# Side-chain swaps in a minibinder against an EthD domain-containing protein

The target was an EthD domain-containing protein from Hypoxylaceae.

Target sequence: MTIRVLMLVSRKPDLTPEQFRKHYEEIHMPLTREVAGVTFPLSHTRRYIPRSATPQDSADGKEKYPAIVAGGNPADVQVDCVTELIFRDKKHLQSYFEMPHAPGAAAKLEAEAENFAAKYPTMIVEDCVETTAASTS

Starting minibinder sequence: MTILERLQEVAKDDMIAGDMNRLIRLFVRLYVFSKDGGEYEEYVKELEKRAEKFIKEYKEKKKQ

Here is the predicted structure of the unmutated complex.
Amino acid sequence: MTIRVLMLVSRKPDLTPEQFRKHYEEIHMPLTREVAGVTFPLSHTRRYIPRSATPQDSADGKEKYPAIVAGGNPADVQVDCVTELIFRDKKHLQSYFEMPHAPGAAAKLEAEAENFAAKYPTMIVEDCVETTAASTS
Amino acid sequence: MTILERLQEVAKDDMIAGDMNRLIRLFVRLYVFSKDGGEYEEYVKELEKRAEKFIKEYKEKKKQ
């Protein structure tokens, strides 16, 4: 049974959404793939929340790049990226988070996250239910 | 309180990314491996020790 880990990642306040995405994709992900090696997840998906590219005037440090939402209040969307990891089983997940073949690699990834991520509440998603269009083929 | 509940209580604080990463790595493994009714008992005990150490060190850091 696969294991799904969901992370709700917020950018560091000093970064623009573009800087955050670029760092995650061009620095953090290559490092992760390199150090994880064969332990890399079956899938590592980043879904970036769209935000205004033009900064809004803010005197008090309020959000400069509000989320682009079809409905609701942009201020209610504090996440910048929804990340999902999929592991084959618990042993695969263990090997990735332990990285026993590369001592120090987990600490390196922890330190690298400090460069771009402020918060990333993380949960294991076990009750995954899908409804699809009825098959007509 | 279980160790998982204690980690969740600590997680309510505003944390720097490094502390959050360490907490998450402990929680995810404890959550996944604690469900097996003792098959991984030694590993779970080791993770619990690491989590206790993390909580103690984090709380000492916050007092500064």

All structures and binding outcomes described here were computed, and none was measured.

## Trial 1: N21M

Binder residue N21, in helix 2, lay against target residues E110 and Y120 and was hydrogen-bonded to Y120. With methionine in its place, predicted binding was much weaker than for the starting design, which remained the incumbent. The variant could not be placed reliably on the target, so there were no new contacts from which to explain the loss.

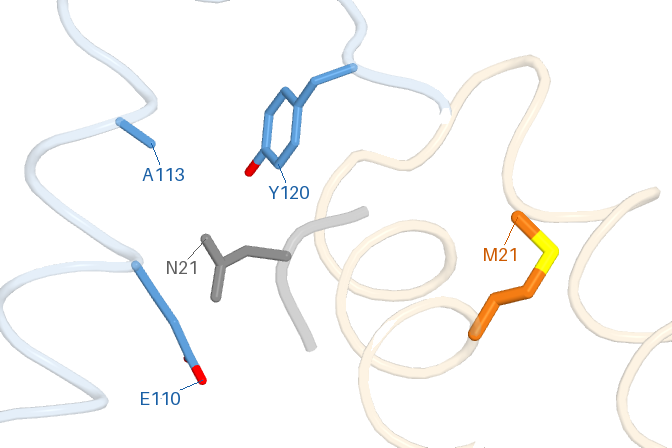
The N21M variant superimposed on the earlier design's pose, with the old side chain in gray, the new one in orange and target residues E110, A113 and Y120 in blue. Each close-up shows one of several predicted models, with close polar atoms joined by dashes; a bond that most other predictions lack is treated as absent in the text.

## Trial 2: A17Y

Tyrosine replaced A17, a helix 2 residue of the binder that touched target E114 and made a backbone hydrogen bond to target Y120. The swap brought a large predicted loss and was dropped. No dependable bound arrangement emerged. Because the binder's backbone ran close to the target here, a bulky aromatic ring probably had too little room.

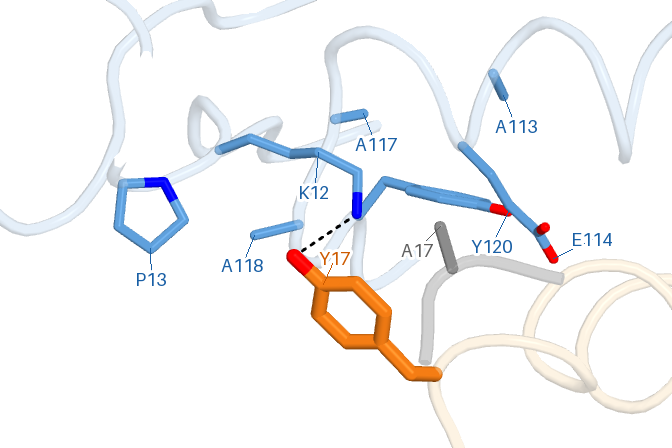
A17Y among target residues that include A113, E114, A117 and Y120.

## Trial 3: A17G

The same alanine was swapped for glycine, removing the methyl group beside target E114. Predicted binding was about the same, and the incumbent was retained. G17 only grazed E114, the backbone hydrogen bond to target Y120 was absent, and binder R22 lost its salt bridge with target E110. Taken with A17Y, this suggested that a small size mattered more at position 17 than the methyl group itself.

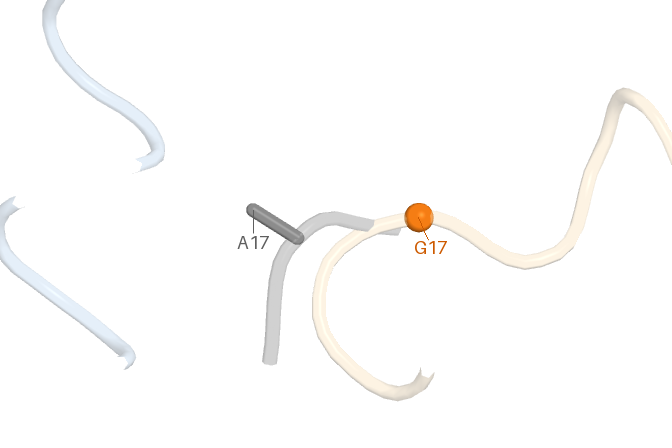
A17G, with the old binder superimposed on the new pose.

## Trial 4: R29L

In helix 2 of the binder, R29 rested against F97 and E98 on a target helix and formed a salt bridge with E98. Swapping it for leucine produced a large predicted gain, and the variant became the incumbent.

L29 gave up the salt bridge but contacted target Q94 as well as F97 and E98. Elsewhere, binder V32 reached target L93, while binder Y43 stopped packing against E98. A compact hydrophobic side chain probably suited the surface around F97 better than a long, charged one, which is costly to immobilize and to withdraw from water.

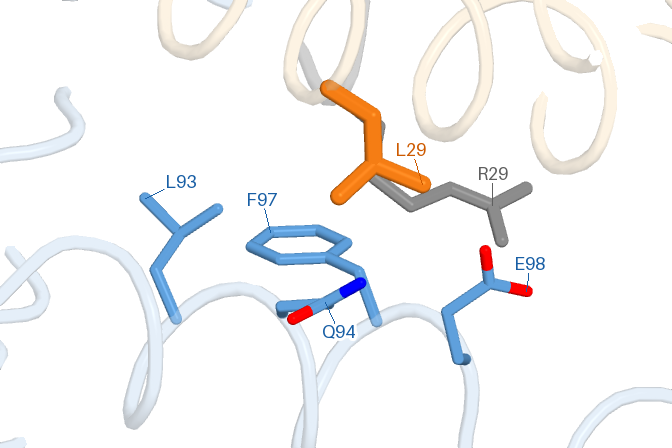
R29L beside target residues L93, Q94, F97 and E98.

## Trial 5: D36K

This swap reversed the charge of D36, a binder loop residue that formed a salt bridge with target K90. The modelled interface deteriorated, so aspartate was kept. K36 found no lasting partner on the target, and binder Y40 lost its packing against K90. The likely cause was the exchange of an attractive charge pair for neighboring lysines that would repel each other.

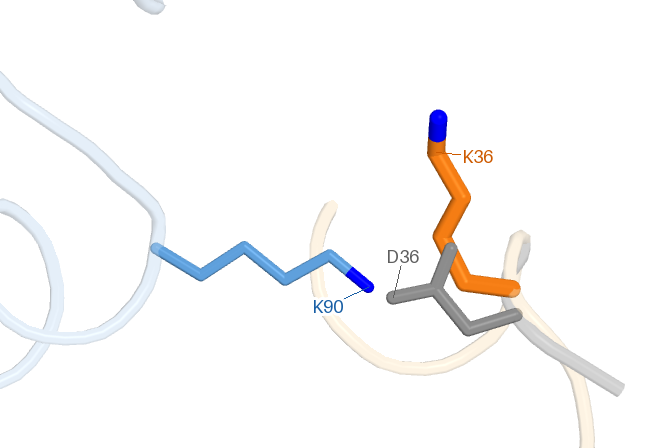
D36K shown with target residue K90.

## Trial 6: I16S

Binder I16, a loop residue that only brushed target E114, was changed to the smaller, polar serine. The swap was predicted to be tolerated, with no clear difference from the incumbent, and was not carried forward. S16 made no persistent contact with the target. The position appeared to lie at the margin of the interface, where neither side chain contributed much.

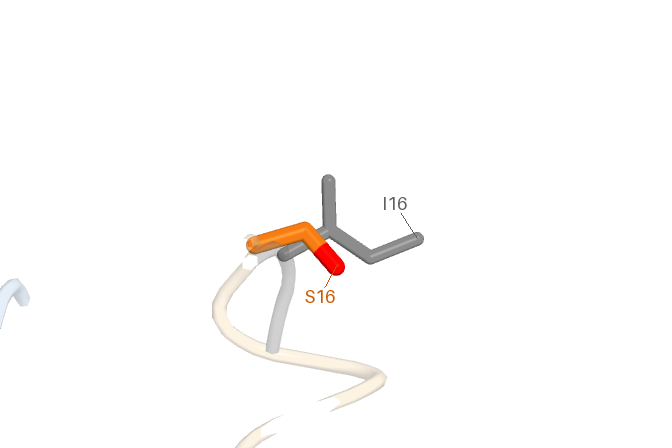
I16S, with no target residue near enough to be drawn.

## Trial 7: N21R

Arginine was placed at binder position 21, where the incumbent's asparagine touched target E110 and Y120 and hydrogen-bonded to the latter. Predicted binding was far weaker, and the incumbent stood. The bound position of the variant was uncertain. Although acidic E110 was a potential partner, the long side chain and its charged guanidinium group may have been hard to accommodate at this site.

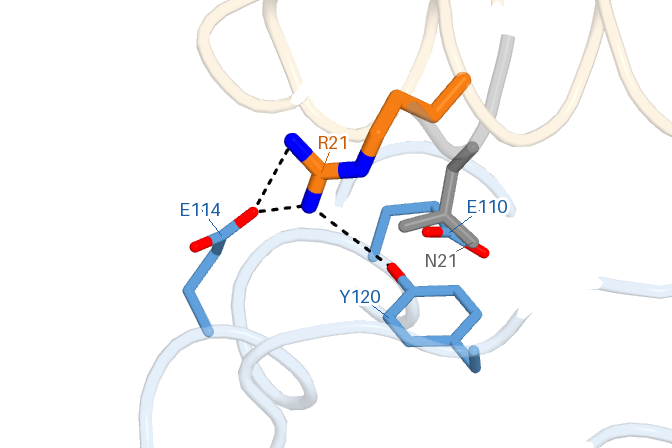
N21R near target residues E110, E114 and Y120.

## Trial 8: I24A

I24, in binder helix 2, sat against target Y120 and the strand residue T122. Shortening it to alanine led to a predicted loss, and isoleucine stayed. A24 still touched T122 but no longer reached Y120. Binder V32 also lost contact with target L93, and binder Y43 lost its hydrogen bond to target Q94. The larger branched side chain probably filled space beside the Y120 ring and helped seat the helix.

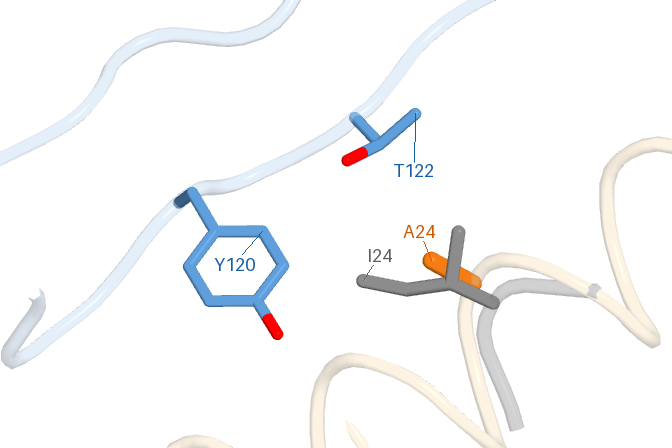
I24A opposite target residues Y120 and T122.

## Trial 9: Y43F

Y43, in binder helix 3, hydrogen-bonded to target Q94 and E98 and also leaned on Q94. The swap to phenylalanine, which removed only the hydroxyl group, was predicted to be damaging and was not kept.

F43 lay against both residues but hydrogen-bonded to neither. Binder F33 gained contact with target K91, whereas binder D14 lost its salt bridge with target K119 and binder V32 parted from target L93. The hydroxyl group seemed to be what matched this ring to its polar neighbors, although the more distant changes may have contributed.

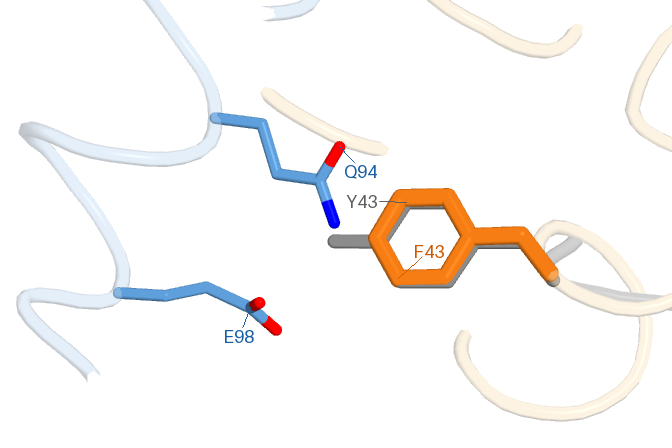
Y43F alongside target residues Q94 and E98.

## Trial 10: L29F

Phenylalanine replaced the incumbent's L29, which contacted target Q94, F97 and E98. Predicted binding weakened, and leucine was retained. F29 kept those neighbors and added target L93, but binder R25 and V28 both lost their packing against F97, and binder A17 lost a backbone hydrogen bond to target E114. The larger, rigid ring may have gained its own contact by crowding adjacent binder residues away from F97.

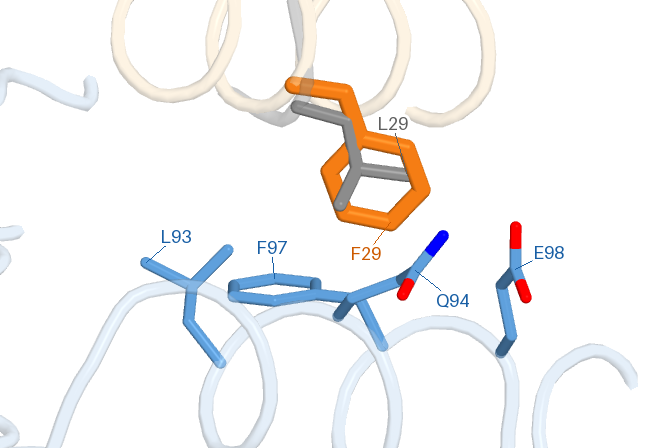
L29F with target residues L93, Q94, F97 and E98.

## Trial 11: F33E

Binder F33, late in helix 2, lay against target K90 and Q94 and was swapped for glutamate. The modelled interface deteriorated sharply, leaving the incumbent unchanged. No trustworthy placement of the variant was obtained. Lysine and glutamine carry methylene groups below their polar tips, and the ring probably covered this nonpolar surface in a way that a possible charge pair with K90 could not replace.

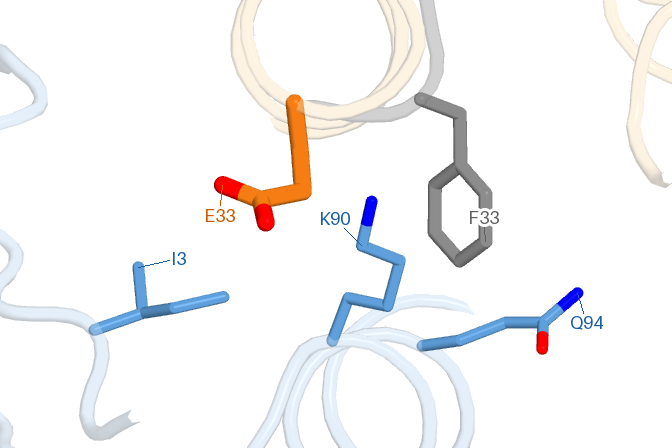
The F33E variant overlaid on the earlier design's pose, with target residues I3, K90 and Q94.

## Trial 12: V28I

V28, in binder helix 2, touched the hydrophobic target residues L93, F97 and I124. Enlarging it by a methylene group to isoleucine left predicted binding essentially unchanged, so valine remained. I28 kept the same partners and also reached target T122 and M123. The site evidently had room for either branched side chain, but the wider contact brought no clear benefit.

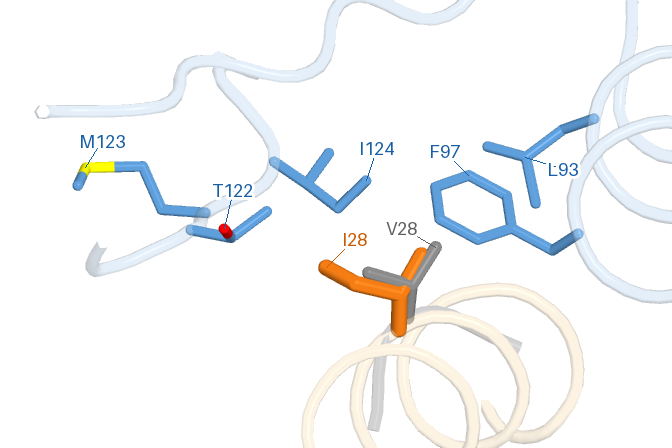
V28I amid target residues L93, F97, T122, M123 and I124.

## Trial 13: N21M

Methionine was again substituted for binder N21, this time in the incumbent carrying R29L. The asparagine contacted target E110 and Y120 and hydrogen-bonded to Y120. Predicted binding was stronger, and this variant became the incumbent.

M21 lay against target L109 and E110 and made a backbone hydrogen bond to Y120, while binder R25 gained contact with target A106. The flexible, uncharged side chain probably benefited from reaching hydrophobic L109. The same swap had caused a large predicted loss in trial 1, and the two variants differed only at position 29. L29 may have anchored the helix well enough for methionine to settle in, though the contacts did not establish that mechanism.

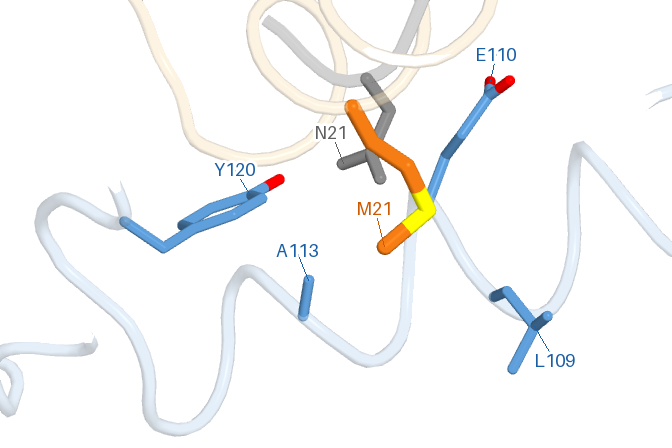
N21M next to target residues L109, E110, A113 and Y120.

## Trial 14: F33R

Binder F33, still resting on target K90 and Q94, was changed to arginine. A large predicted loss followed, and the swap was discarded. The variant had no well-defined position on the target. Repulsion from K90 was possible, but glutamate had also fared badly here, so removal of the nonpolar ring was the explanation that best fitted both charges.

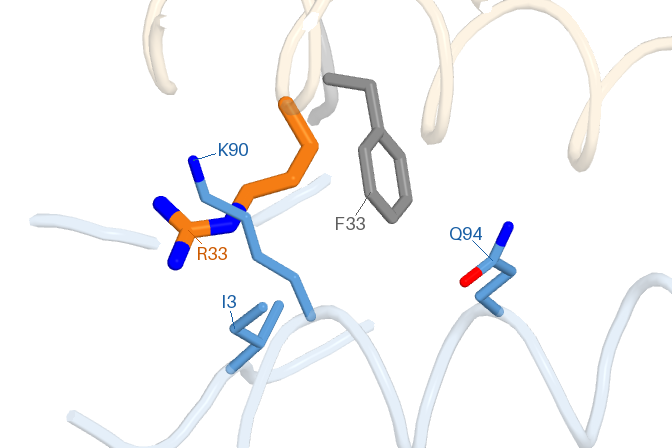
The F33R variant superimposed on the earlier design's pose, with target residues I3, K90 and Q94.

## Trial 15: Y40D

Aspartate replaced Y40, a binder helix 3 residue in only glancing contact with target K90 and K91. The swap was predicted to be severely damaging, and tyrosine was kept. D40 had no stable target contact, and the binder adopted a different pose. The faint original contacts did not explain so large an effect. Tyrosine may have supported the binder's own fold, a role for which aspartate, a poor helix former, would be ill suited.

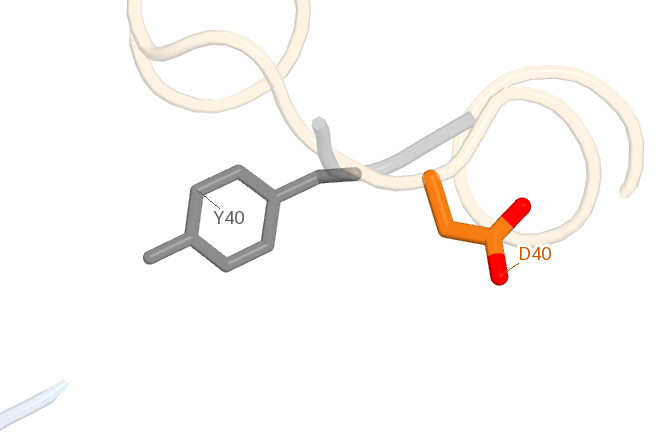
Y40D, with the old binder overlaid on the new pose.

## Trial 16: G18H

G18, in binder helix 2, made only marginal contact with target E110 and E114. With histidine there, predicted binding was much weaker, and the incumbent was retained. H18 contacted target A107, E110, A111 and E114, but the binder shifted. Its A17 lost contact with target A113 and E114, including the backbone hydrogen bond to E114. The added ring probably acted as a wedge where glycine had allowed a close approach.

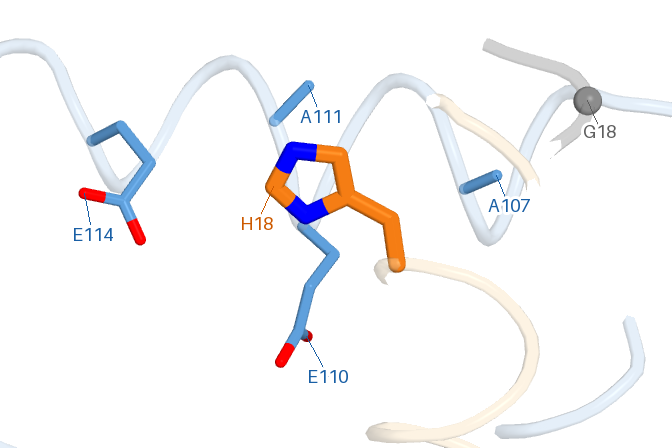
G18H with target residues A107, E110, A111 and E114, the old binder being superimposed on the new pose.

## Trial 17: R22V

Binder R22, in helix 2, lay along target E110 and formed a salt bridge with it. Swapping it for valine made the modelled interface deteriorate greatly, so arginine stayed.

V22 scarcely reached E110. Binder M21 gained packing against target Y120 but lost its backbone hydrogen bond to that residue and its contact with target L109, and binder A17 parted from target A113. The salt bridge had disappeared at little cost in trial 3, so its loss was probably not the whole cause. The short, β-branched valine may also have disturbed the seating of this stretch of helix.

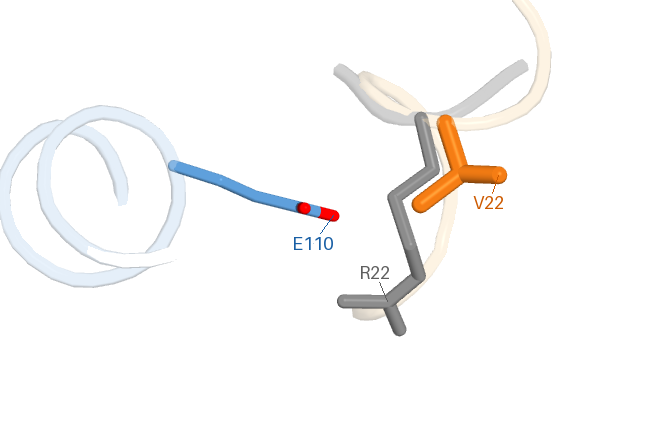
R22V facing target residue E110.

## The design carrying R29L and N21M

The best design in the series combined R29L with N21M. Its predicted binding was far stronger than that of the starting design, and its interface was modelled with confidence.

Final sequence: MTILERLQEVAKDDMIAGDMMRLIRLFVLLYVFSKDGGEYEEYVKELEKRAEKFIKEYKEKKKQ

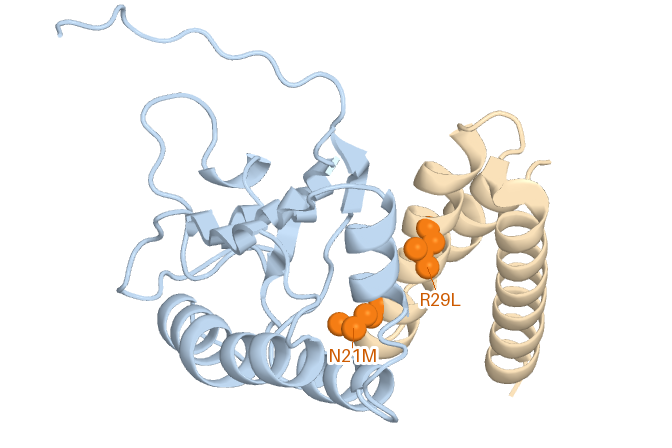
The whole final complex, with the target in pale blue, the binder in pale orange and the side chains changed by N21M and R29L as orange spheres.

## What the predictions favored

Binder helix 2 carried most of the modelled interface. Against target L93, F97 and I124, the predictions favored medium-sized aliphatic side chains: valine or isoleucine at binder position 28 and leucine at 29, alongside the untested V32. Leucine outperformed both arginine and phenylalanine. The binder also did best with phenylalanine at 33, against target K90 and Q94, and isoleucine at 24, against target Y120 and T122. Methionine at 21 was predicted to be advantageous only with L29 present.

Around this nonpolar center, the predictions favored complementary polar groups on the binder: arginine at 22 for target E110, aspartate at 36 for target K90, and the tyrosine hydroxyl at 43 for target Q94 and E98. Binder D14, R25, K35 and R50 also formed salt bridges in the final model but were not varied. Position 16 tolerated serine.

The predictions argued against bulky residues at binder positions 17 and 18, either charge at 33, arginine at 21, valine at 22, alanine at 24, lysine at 36 and aspartate at 40. Added contact alone did not ensure a predicted gain: the favored side chains fitted their own sites while leaving the rest of helix 2 seated on the target.